A phenylalanine on a helix of asparaginase, the enzyme that hydrolyzes asparagine, marked the site considered here. Around it on this bacterial protein lay a largely nonpolar helical surface, bordered by short strands and loops. The binder was a helical miniprotein of 79 residues.

Target sequence: MLRIFTTGGTFDKVYFDANSEFQIGDSEIPEMLREANVTFDIAVESVLRKDSLELTDEDRQILYERVAKVPETRVLITHGTDTMVQTAQLLLADERAKLGGKTIVITGAMQPSRMRRSDAMFNLGFAVAAVQVLQAGVYLAMNGRLFDPREARKNVQAHRFEAISRKPG

Starting binder sequence: MSVREKIQKKLRGEGKAVDAAEFLKEIVKEQGLDRGKEILFYMISFGIEDEEEKERLLNAKNEEELLEILEEYSDEIFS

This is the structural model for those sequences.
């Protein structure tokens, strides 16, 4: 059993308004799951509907509490990319005892899911695969790679996530 | 060492990302070709509805064919 929490971001932008601006609509995740012919039970829950730059500490606490309460031990979170690392590190830090035994993968998209060559579908698919296999912990799945949130950052100039280099000593 | 432990060692012990190809290789090595097919199906089916590609995945005979399918898909997205 997999639980997917949605918080807003590029998975949720589904239409243009009269000014040709993207608007946040319903999550595309349920449709994407139907198209993938998924063979196990998935529950999708909208927890937040905000741009990740607008998320507050209280918002992140709400997400944490929902993750802690659900019985599923395999959890996927779709999140905007700008503060994704901040949310992941919150889930790692002081709440591991309450989240113990859960495998949590956080993903998003650099481009809206409806755009040609969007990374959204790959990121979702990879996160679904990773959450089934990985041991308990919190992980990021972006640009075709898995990261430890403590050693990852969004490189805004390169438009990708990357591992932070470590040096001995 | 299990797939889970190998991936964790690279992420935390070496501070490096694990790409999708490495992930798939480790699954096939430890859990077999059929599990690799299932995992690859989840990776690619969200963006591909072509029945020929689904059949190619189901009929894959070895790890190399699975990695070719993954690479073709990911190159289209991340090239």
């Amino acid at each position: 059993m997999l639980r997917i929490f949605t918080t807003g971001g590029t998975f949720d932008k589904v239409y243009f308004d009269a000014n040709s601006e993207f608007q946040i609509g319903d999550s595309e995740i349920p449709e994407m799951l139907r198209e993938a012919n998924v063979t196990f039970d998935i529950a999708v829950e909208s927890v937040l509907r905000k741009d990740s730059l607008e998320l507050t500490d209280e918002d992140r606490q709400i997400l944490y509490e929902r993750v802690a309460k659900v019985p599923e031990t395999r959890v996927l979170i779709t999140h905007g990319t700008d503060t994704m690392v901040q949310t992941a590190q919150l889930l790692l830090a002081d709440e591991r005892a309450k989240l113990g035994g859960k495998t949590i993968v956080i993903t998003g998209a650099m481009q809206p899911s409806r755009m040609r060559r969007s990374d959204a579908m790959f990121n979702l698919g990879f996160a679904v695969a990773a959450v089934q296999v990985l041991q308990a912990g919190v992980y990021l799945a972006m640009n075709g790679r898995l990261f430890d949130p403590r050693e990852a950052r969004k490189n805004v100039q390169a438009h990708r996530f990357e591992a932070i280099s470590r040096k001995p000593g | 060492m299990s797939v889970r432990e190998k991936i964790q060692k690279k992420l935390r012990g070496e501070g490096k990302a694990v790409d999708a190809a490495e992930f798939l290789k480790e699954i096939v090595k430890e859990q077999g070709l059929d599990r690799g097919k299932e995992i690859l199906f989840y990776m690619i089916s969200f963006g591909i509805e072509d029945e020929e590609e689904k059949e190619r995945l189901l009929n894959a005979k070895n790890e190399e064919e699975l990695l070719e399918i993954l690479e073709e898909y990911s190159d289209e997205i991340f090239s």

All the structures and effects on binding described here came from computational prediction, and none from a laboratory test.

In the starting model, the binder's second and third helices covered the target's helical face, and its fifth helix lay against that phenylalanine, F122. Its first helix and the following loop ran along the target's strands and loops, including L134, Y139, L146 and F147. Each new design was made from the best design so far and compared with it.

The first design carried G15E, in the loop after the binder's first helix, where the glycine only grazed target E151, A163, I164 and R166. The change seemed to do nothing for predicted binding, and it was not kept. The glutamate found no lasting partner. Binder K16 came to rest on target A163, near the like-charged R166, while binder A17 left target R145.

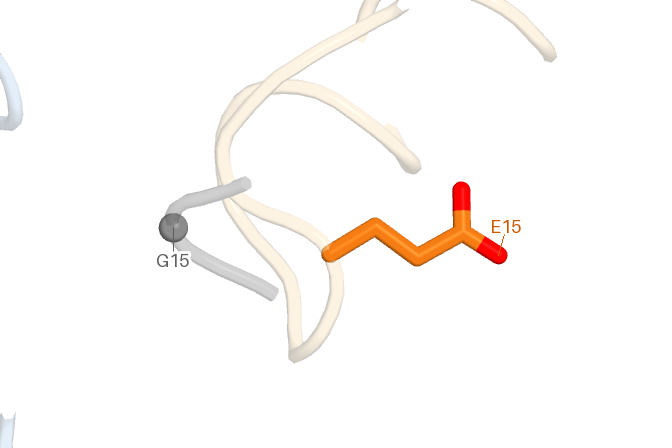
G15E, with the old binder laid onto the new pose and no target residue near enough to draw; in the close-ups, old side chains are gray, new ones orange and target residues blue. Throughout, dashed lines are the polar contacts of just the one model drawn; the text goes by what most predictions agree on, which may be fewer bonds.

A20L+F46M+E49Q came next. A20, in the second helix, lay against target F122 and F126 and made a backbone hydrogen bond to G144. F46, in the third helix, sat among target M32, L33, A36, V38, M121, L124, G125 and V128, while the loop residue E49 had no steady contact. The variant's predicted grip loosened greatly, and it was discarded. No reliable bound arrangement emerged. Crowding at position 20 or a poorer fit at 46 could have been responsible, but their effects could not be separated.

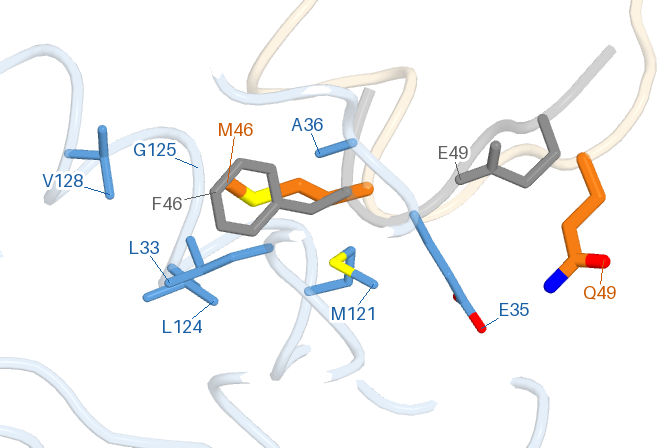
F46M and E49Q, with target L33, E35, A36, M121, L124, G125 and V128.

L11V+R12K altered the first helix. L11 rested on target Y139, L146 and F147, and R12 formed a salt bridge with D148 and a backbone hydrogen bond to R166, although it lay near the positive R150. The prediction indicated a less potent binder, so the starting design stayed. V11 retained the leucine's partners and added D148, whereas K12 gave up the arginine's contacts and paired with target E95. The shorter valine may have filled its nonpolar patch less well, or the exchange of salt bridges may have been unfavorable.

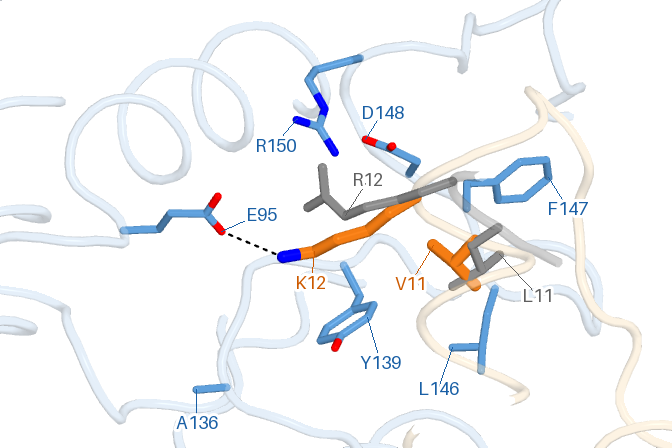
L11V and R12K, with target E95, A136, Y139, L146, F147, D148 and R150.

In R4P+A17Y, the first replacement removed an arginine that touched target L134 and Q135 and hydrogen-bonded to the backbone of V133, but also approached the like-charged R74. The second enlarged a loop alanine lying on target R145 and F147. The modeled complex suggested tighter binding, and this became the best design so far. P4 still touched L134 and Q135, Y17 kept the alanine's partners and added a hydrogen bond to R145, and binder Q8 gained one to Q135. Proline is often tolerated in the first turn of a helix. Relief of charge repulsion, the larger surface of tyrosine, or both could have accounted for the gain.

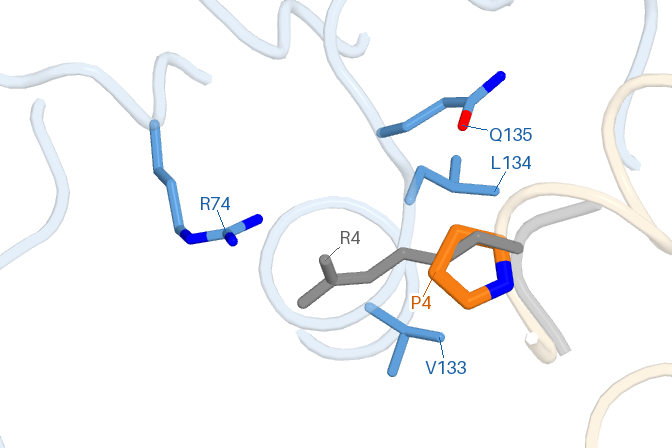
R4P, with target R74, V133, L134 and Q135.

R12V was then examined alone. In the new background, R12 only brushed target D148 and E151. With valine present, the binder's hold was predicted to stay about the same, and arginine was retained. V12 made no persistent contact, which suggested that the salt bridge seen at the start was dispensable by this stage.

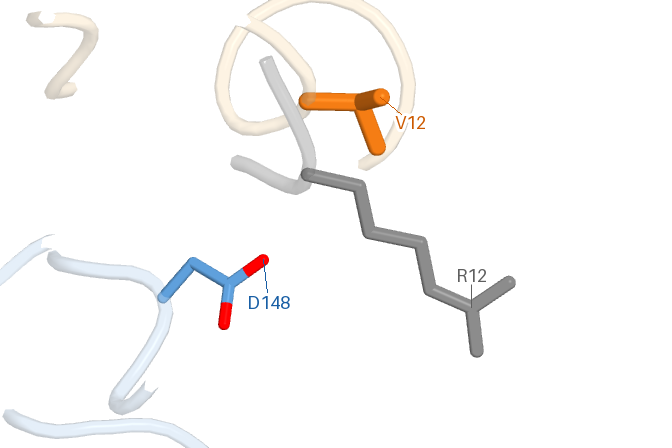
R12V, with target D148.

S45M replaced a serine in the third helix that scarcely reached target A36. The change seemed to help predicted binding, and it was carried forward. M45 lay against target V38 and V128, although its neighbor F46 lost contact with V128. A long, flexible, nonpolar side chain probably covered hydrophobic surface that the small, polar serine had been unable to reach.

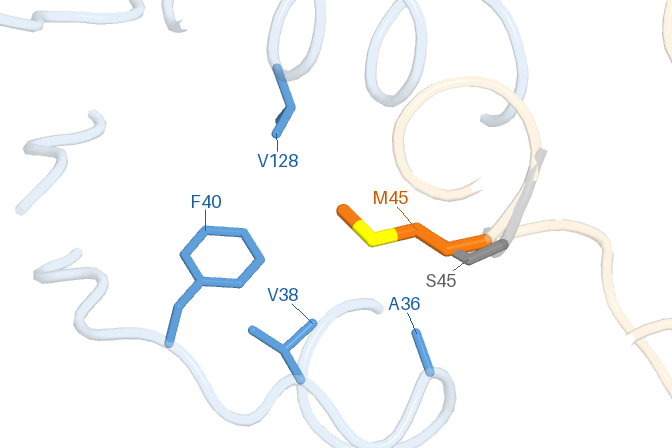
S45M, with target A36, V38, F40 and V128.

The next design was Y17L+V18W+F46M. Y17 lay on target R145 and F147 and hydrogen-bonded to R145, V18 paired its backbone with that of target L146, and F46 contacted M32, L33, A36, M121, L124 and G125. The predicted grip loosened sharply, and none of the replacements was kept. W18 preserved the backbone pairing, and L17 kept both neighbors and added A163 but lost the hydrogen bond. M46 reached only M32, M121 and L124. Incomplete filling of the phenylalanine's pocket was a plausible cause, though the loop replacements may have contributed.

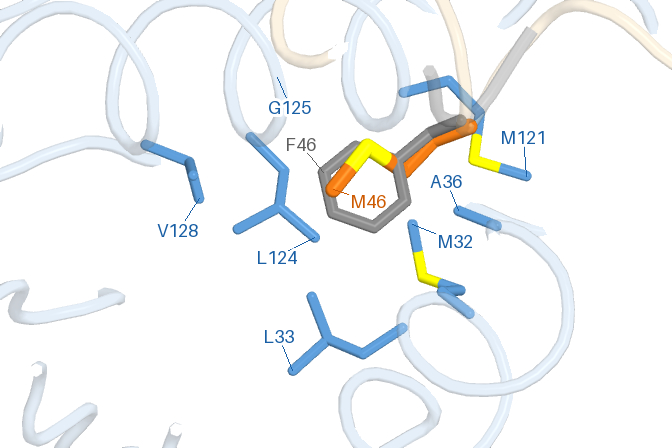
F46M, with target M32, L33, A36, M121, L124, G125 and V128.

F46N changed only the phenylalanine in that nonpolar pocket. It was predicted to make the binder less potent and was set aside. N46 touched only target M121. Binder M45 left V38, and new contacts from binder E38 to target V38 and from binder F41 to target I29 and L33 did not make up the loss. A small polar amide was presumably a poor substitute for an aromatic ring among hydrophobic side chains.

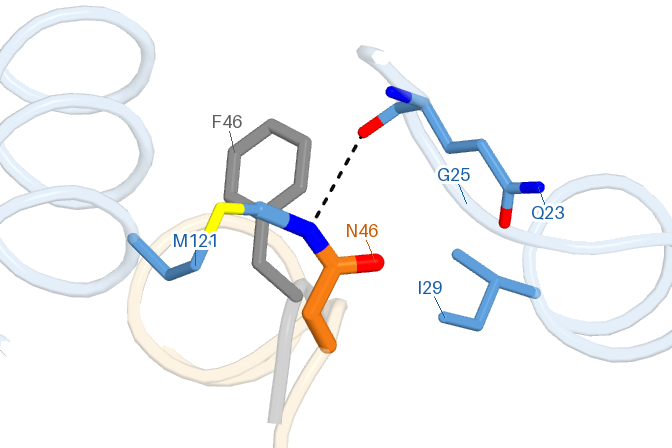
F46N, with the old binder laid onto the new pose and target Q23, G25, I29 and M121 drawn.

I39D+Y42V+E76A involved two helices. In the third, I39 touched target V133 and Y42 lay across F40, V128, A129 and Q132; in the fifth, E76 made only glancing contact with R117. Modeling suggested much looser binding, and the design was dropped. It yielded no trustworthy complex from which to read contacts. Placing a charge beside V133 and removing a broad aromatic ring were both likely liabilities, but neither was tested alone.

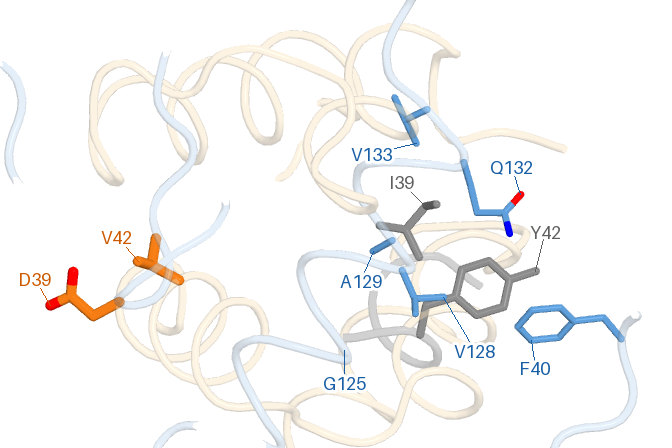
I39D and Y42V, with the variant laid onto the earlier design's pose beside target F40, G125, V128, A129, Q132 and V133.

F41Y+I44V changed two third-helix residues that had no steady contact with the target. With both present, the predicted hold remained much as before, and the pair was not adopted. Y41 hydrogen-bonded to the backbone of target A36, and V44 grazed F122. A hydrogen bond at the rim of an interface often gains little, because it replaces one made to water.

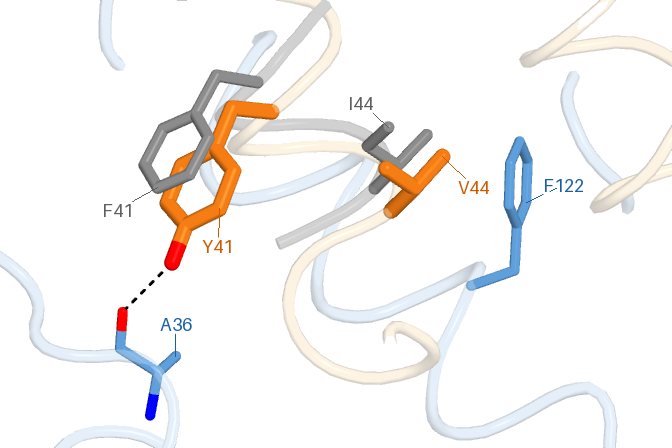
F41Y and I44V, with target A36 and F122.

I39V shortened the isoleucine that rested on target V133. It seemed to make little difference to predicted binding, so isoleucine stayed. V39 only skimmed A129 and V133. Close packing here was apparently not essential, at least while the side chain remained nonpolar.

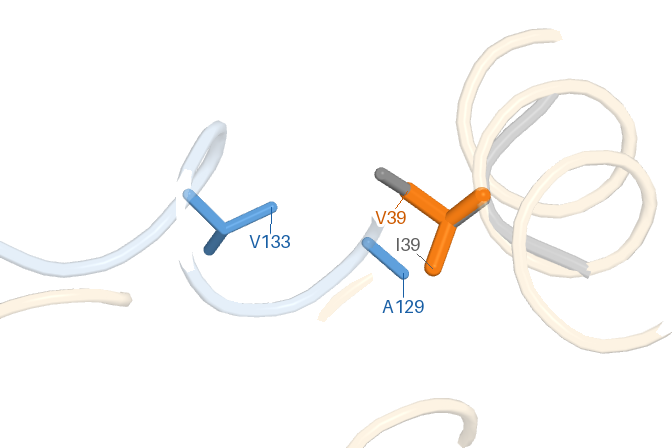
I39V, with target A129 and V133.

A20I+Y73V+E76Q returned to the alanine against target F122, F126 and G144. It also replaced Y73, which lay on F122 from the fifth helix, and E76, which barely reached R117. The predicted grip loosened, and the design was not kept. I20 preserved the alanine's contacts and pressed on G144 as well, V73 largely withdrew from F122, and Q76 had no steady partner. Binder F78 also lost target G144. The loss could have reflected crowding by isoleucine, reduced cover of F122, or both.

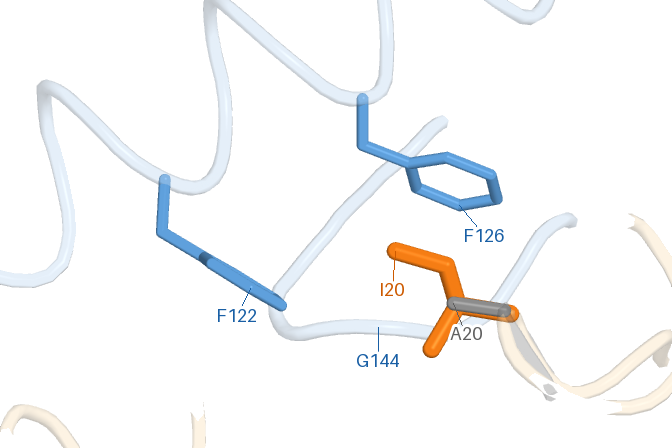
A20I, with target F122, F126 and G144.

D75R reversed the charge of a fifth-helix residue that had no regular contact with the target. The prediction left the binder about equally potent, and aspartate was retained. R75 likewise found no partner, so the charge was probably too far from the target to matter.

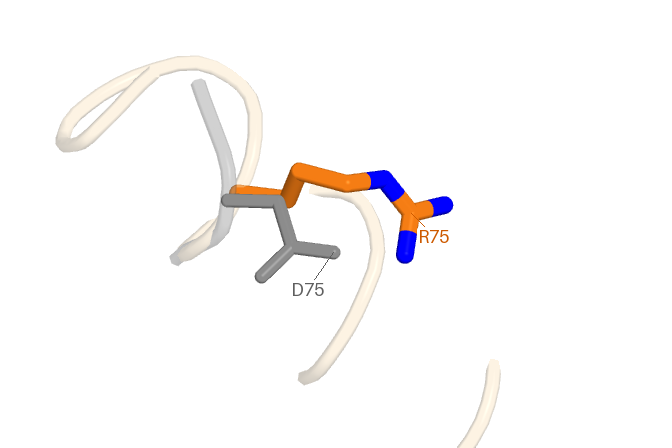
D75R, with no target residue near enough to draw.

I7V+K16G+G47L combined replacements in three regions. I7, in the first helix, touched target L134; K16, in the loop, grazed A163; and G47, in the third helix, had no steady contact. The modeled complex suggested tighter binding, and this became the best design so far. V7 still touched L134, G16 lay lightly against F147 and A163, and L47 reached target M121 and F122. Binder M45 added A36, while Y17 lost its hydrogen bond to R145 and Y73 left F122. Leucine offered the most evident explanation, since it adds nonpolar surface and favors a helix more than glycine does, but its share was not isolated.

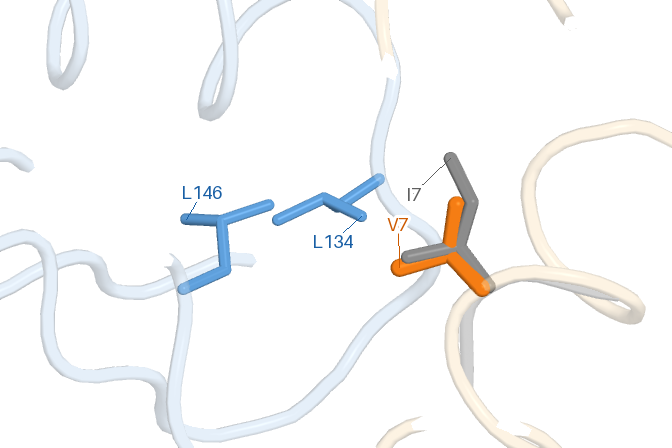
I7V, with target L134 and L146.

D19S+S74L replaced a loop aspartate at the fringe of target F126, G144 and R145, together with a fifth-helix serine that touched F122. With these present, the binder's predicted hold was essentially unchanged, and neither was kept. S19 remained marginal and L74 still touched F122. Binder M43 gained that same partner, while I39 lost target V133 and F78 lost G144.

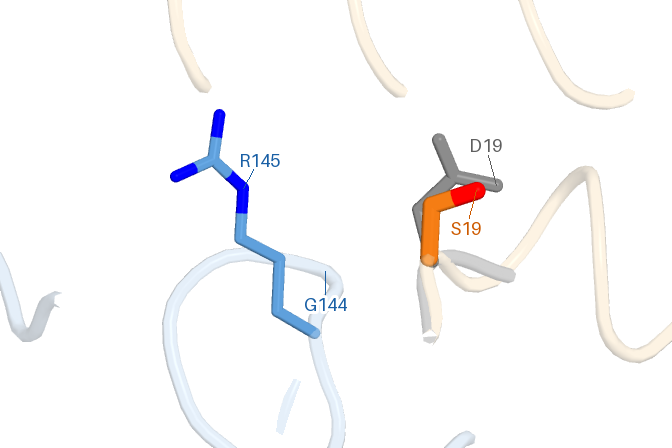
D19S, with target G144 and R145.

S74L was also made alone, again replacing the serine beside target F122. It seemed neither to help nor to hurt predicted binding and was not adopted. L74 maintained the contact, and binder Q8 settled against target Y139. F122 may already have been well enough covered that a larger side chain here added little.

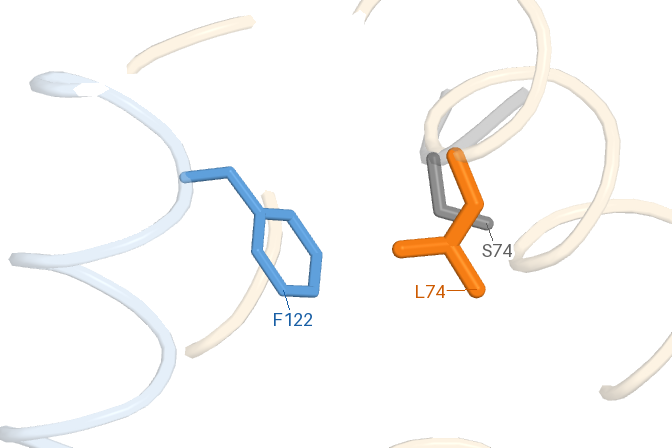
S74L, with target F122.

A20K+F23Q introduced polar side chains into the second helix. A20 lay against target F122 and F126 and bonded to the backbone of G144, while F23 contacted F126, A130, V133 and L146. The variant's predicted grip loosened greatly, and it was rejected. No credible bound pose was obtained. Burying a long charged lysine and exchanging an aromatic ring for an amide could each have disrupted this nonpolar center.

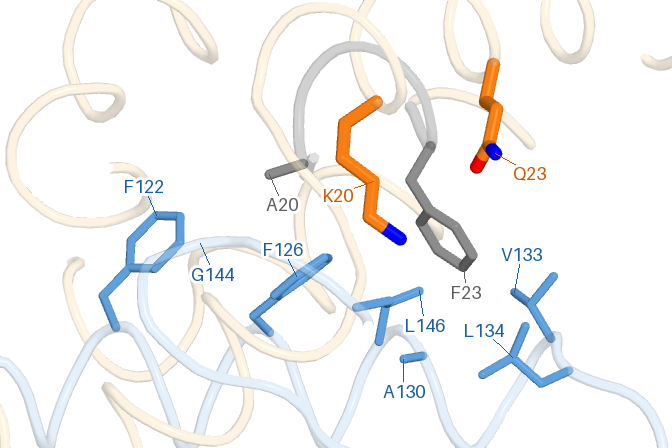
A20K and F23Q, with the variant laid onto the earlier design's pose beside target F122, F126, A130, V133, L134, G144 and L146.

The best design overall therefore carried R4P+I7V+K16G+A17Y+S45M+G47L. Its predicted binding was far better than that of the starting design, and its interface was modeled with confidence.

Final binder sequence: MSVPEKVQKKLRGEGGYVDAAEFLKEIVKEQGLDRGKEILFYMIMFLIEDEEEKERLLNAKNEEELLEILEEYSDEIFS

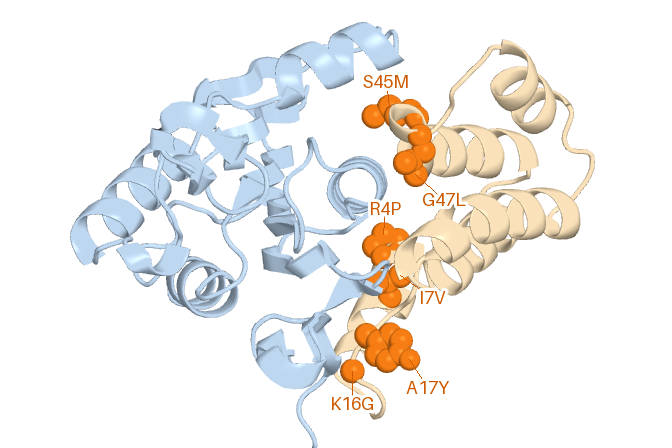
The final complex, with the target pale blue, the binder pale orange and the side chains that differ from the start shown as orange spheres.

The predictions favored broad nonpolar cover of the target's helical face. The best-supported choices, each tested alone, were phenylalanine over asparagine at binder position 46, in the pocket around target M32, L33, M121 and L124, and methionine over serine at 45, reaching V38 and V128. Combined replacements also pointed toward aromatic residues at 23 and 42, against the surface from target F126 to V133, and leucine at 47, against M121 and F122. Alanine appeared preferable at 20, beside target F122, F126 and G144, since every design with a larger residue there fared worse, although each carried other changes.

Along the target's strands and loops, the favored design retained the backbone hydrogen bonds from binder positions 18 and 20 to L146 and G144, with leucine at 11, tyrosine at 17 and an uncharged proline at 4 in place of the arginine near target R74. The replacements tried at 12, 15, 41, 44, 74 and 75 brought no predicted gain. What the predictions suggested avoiding was added bulk at 20, the loss of aromatic rings at 23, 42 and 46, and charged or polar side chains facing the nonpolar center of the site.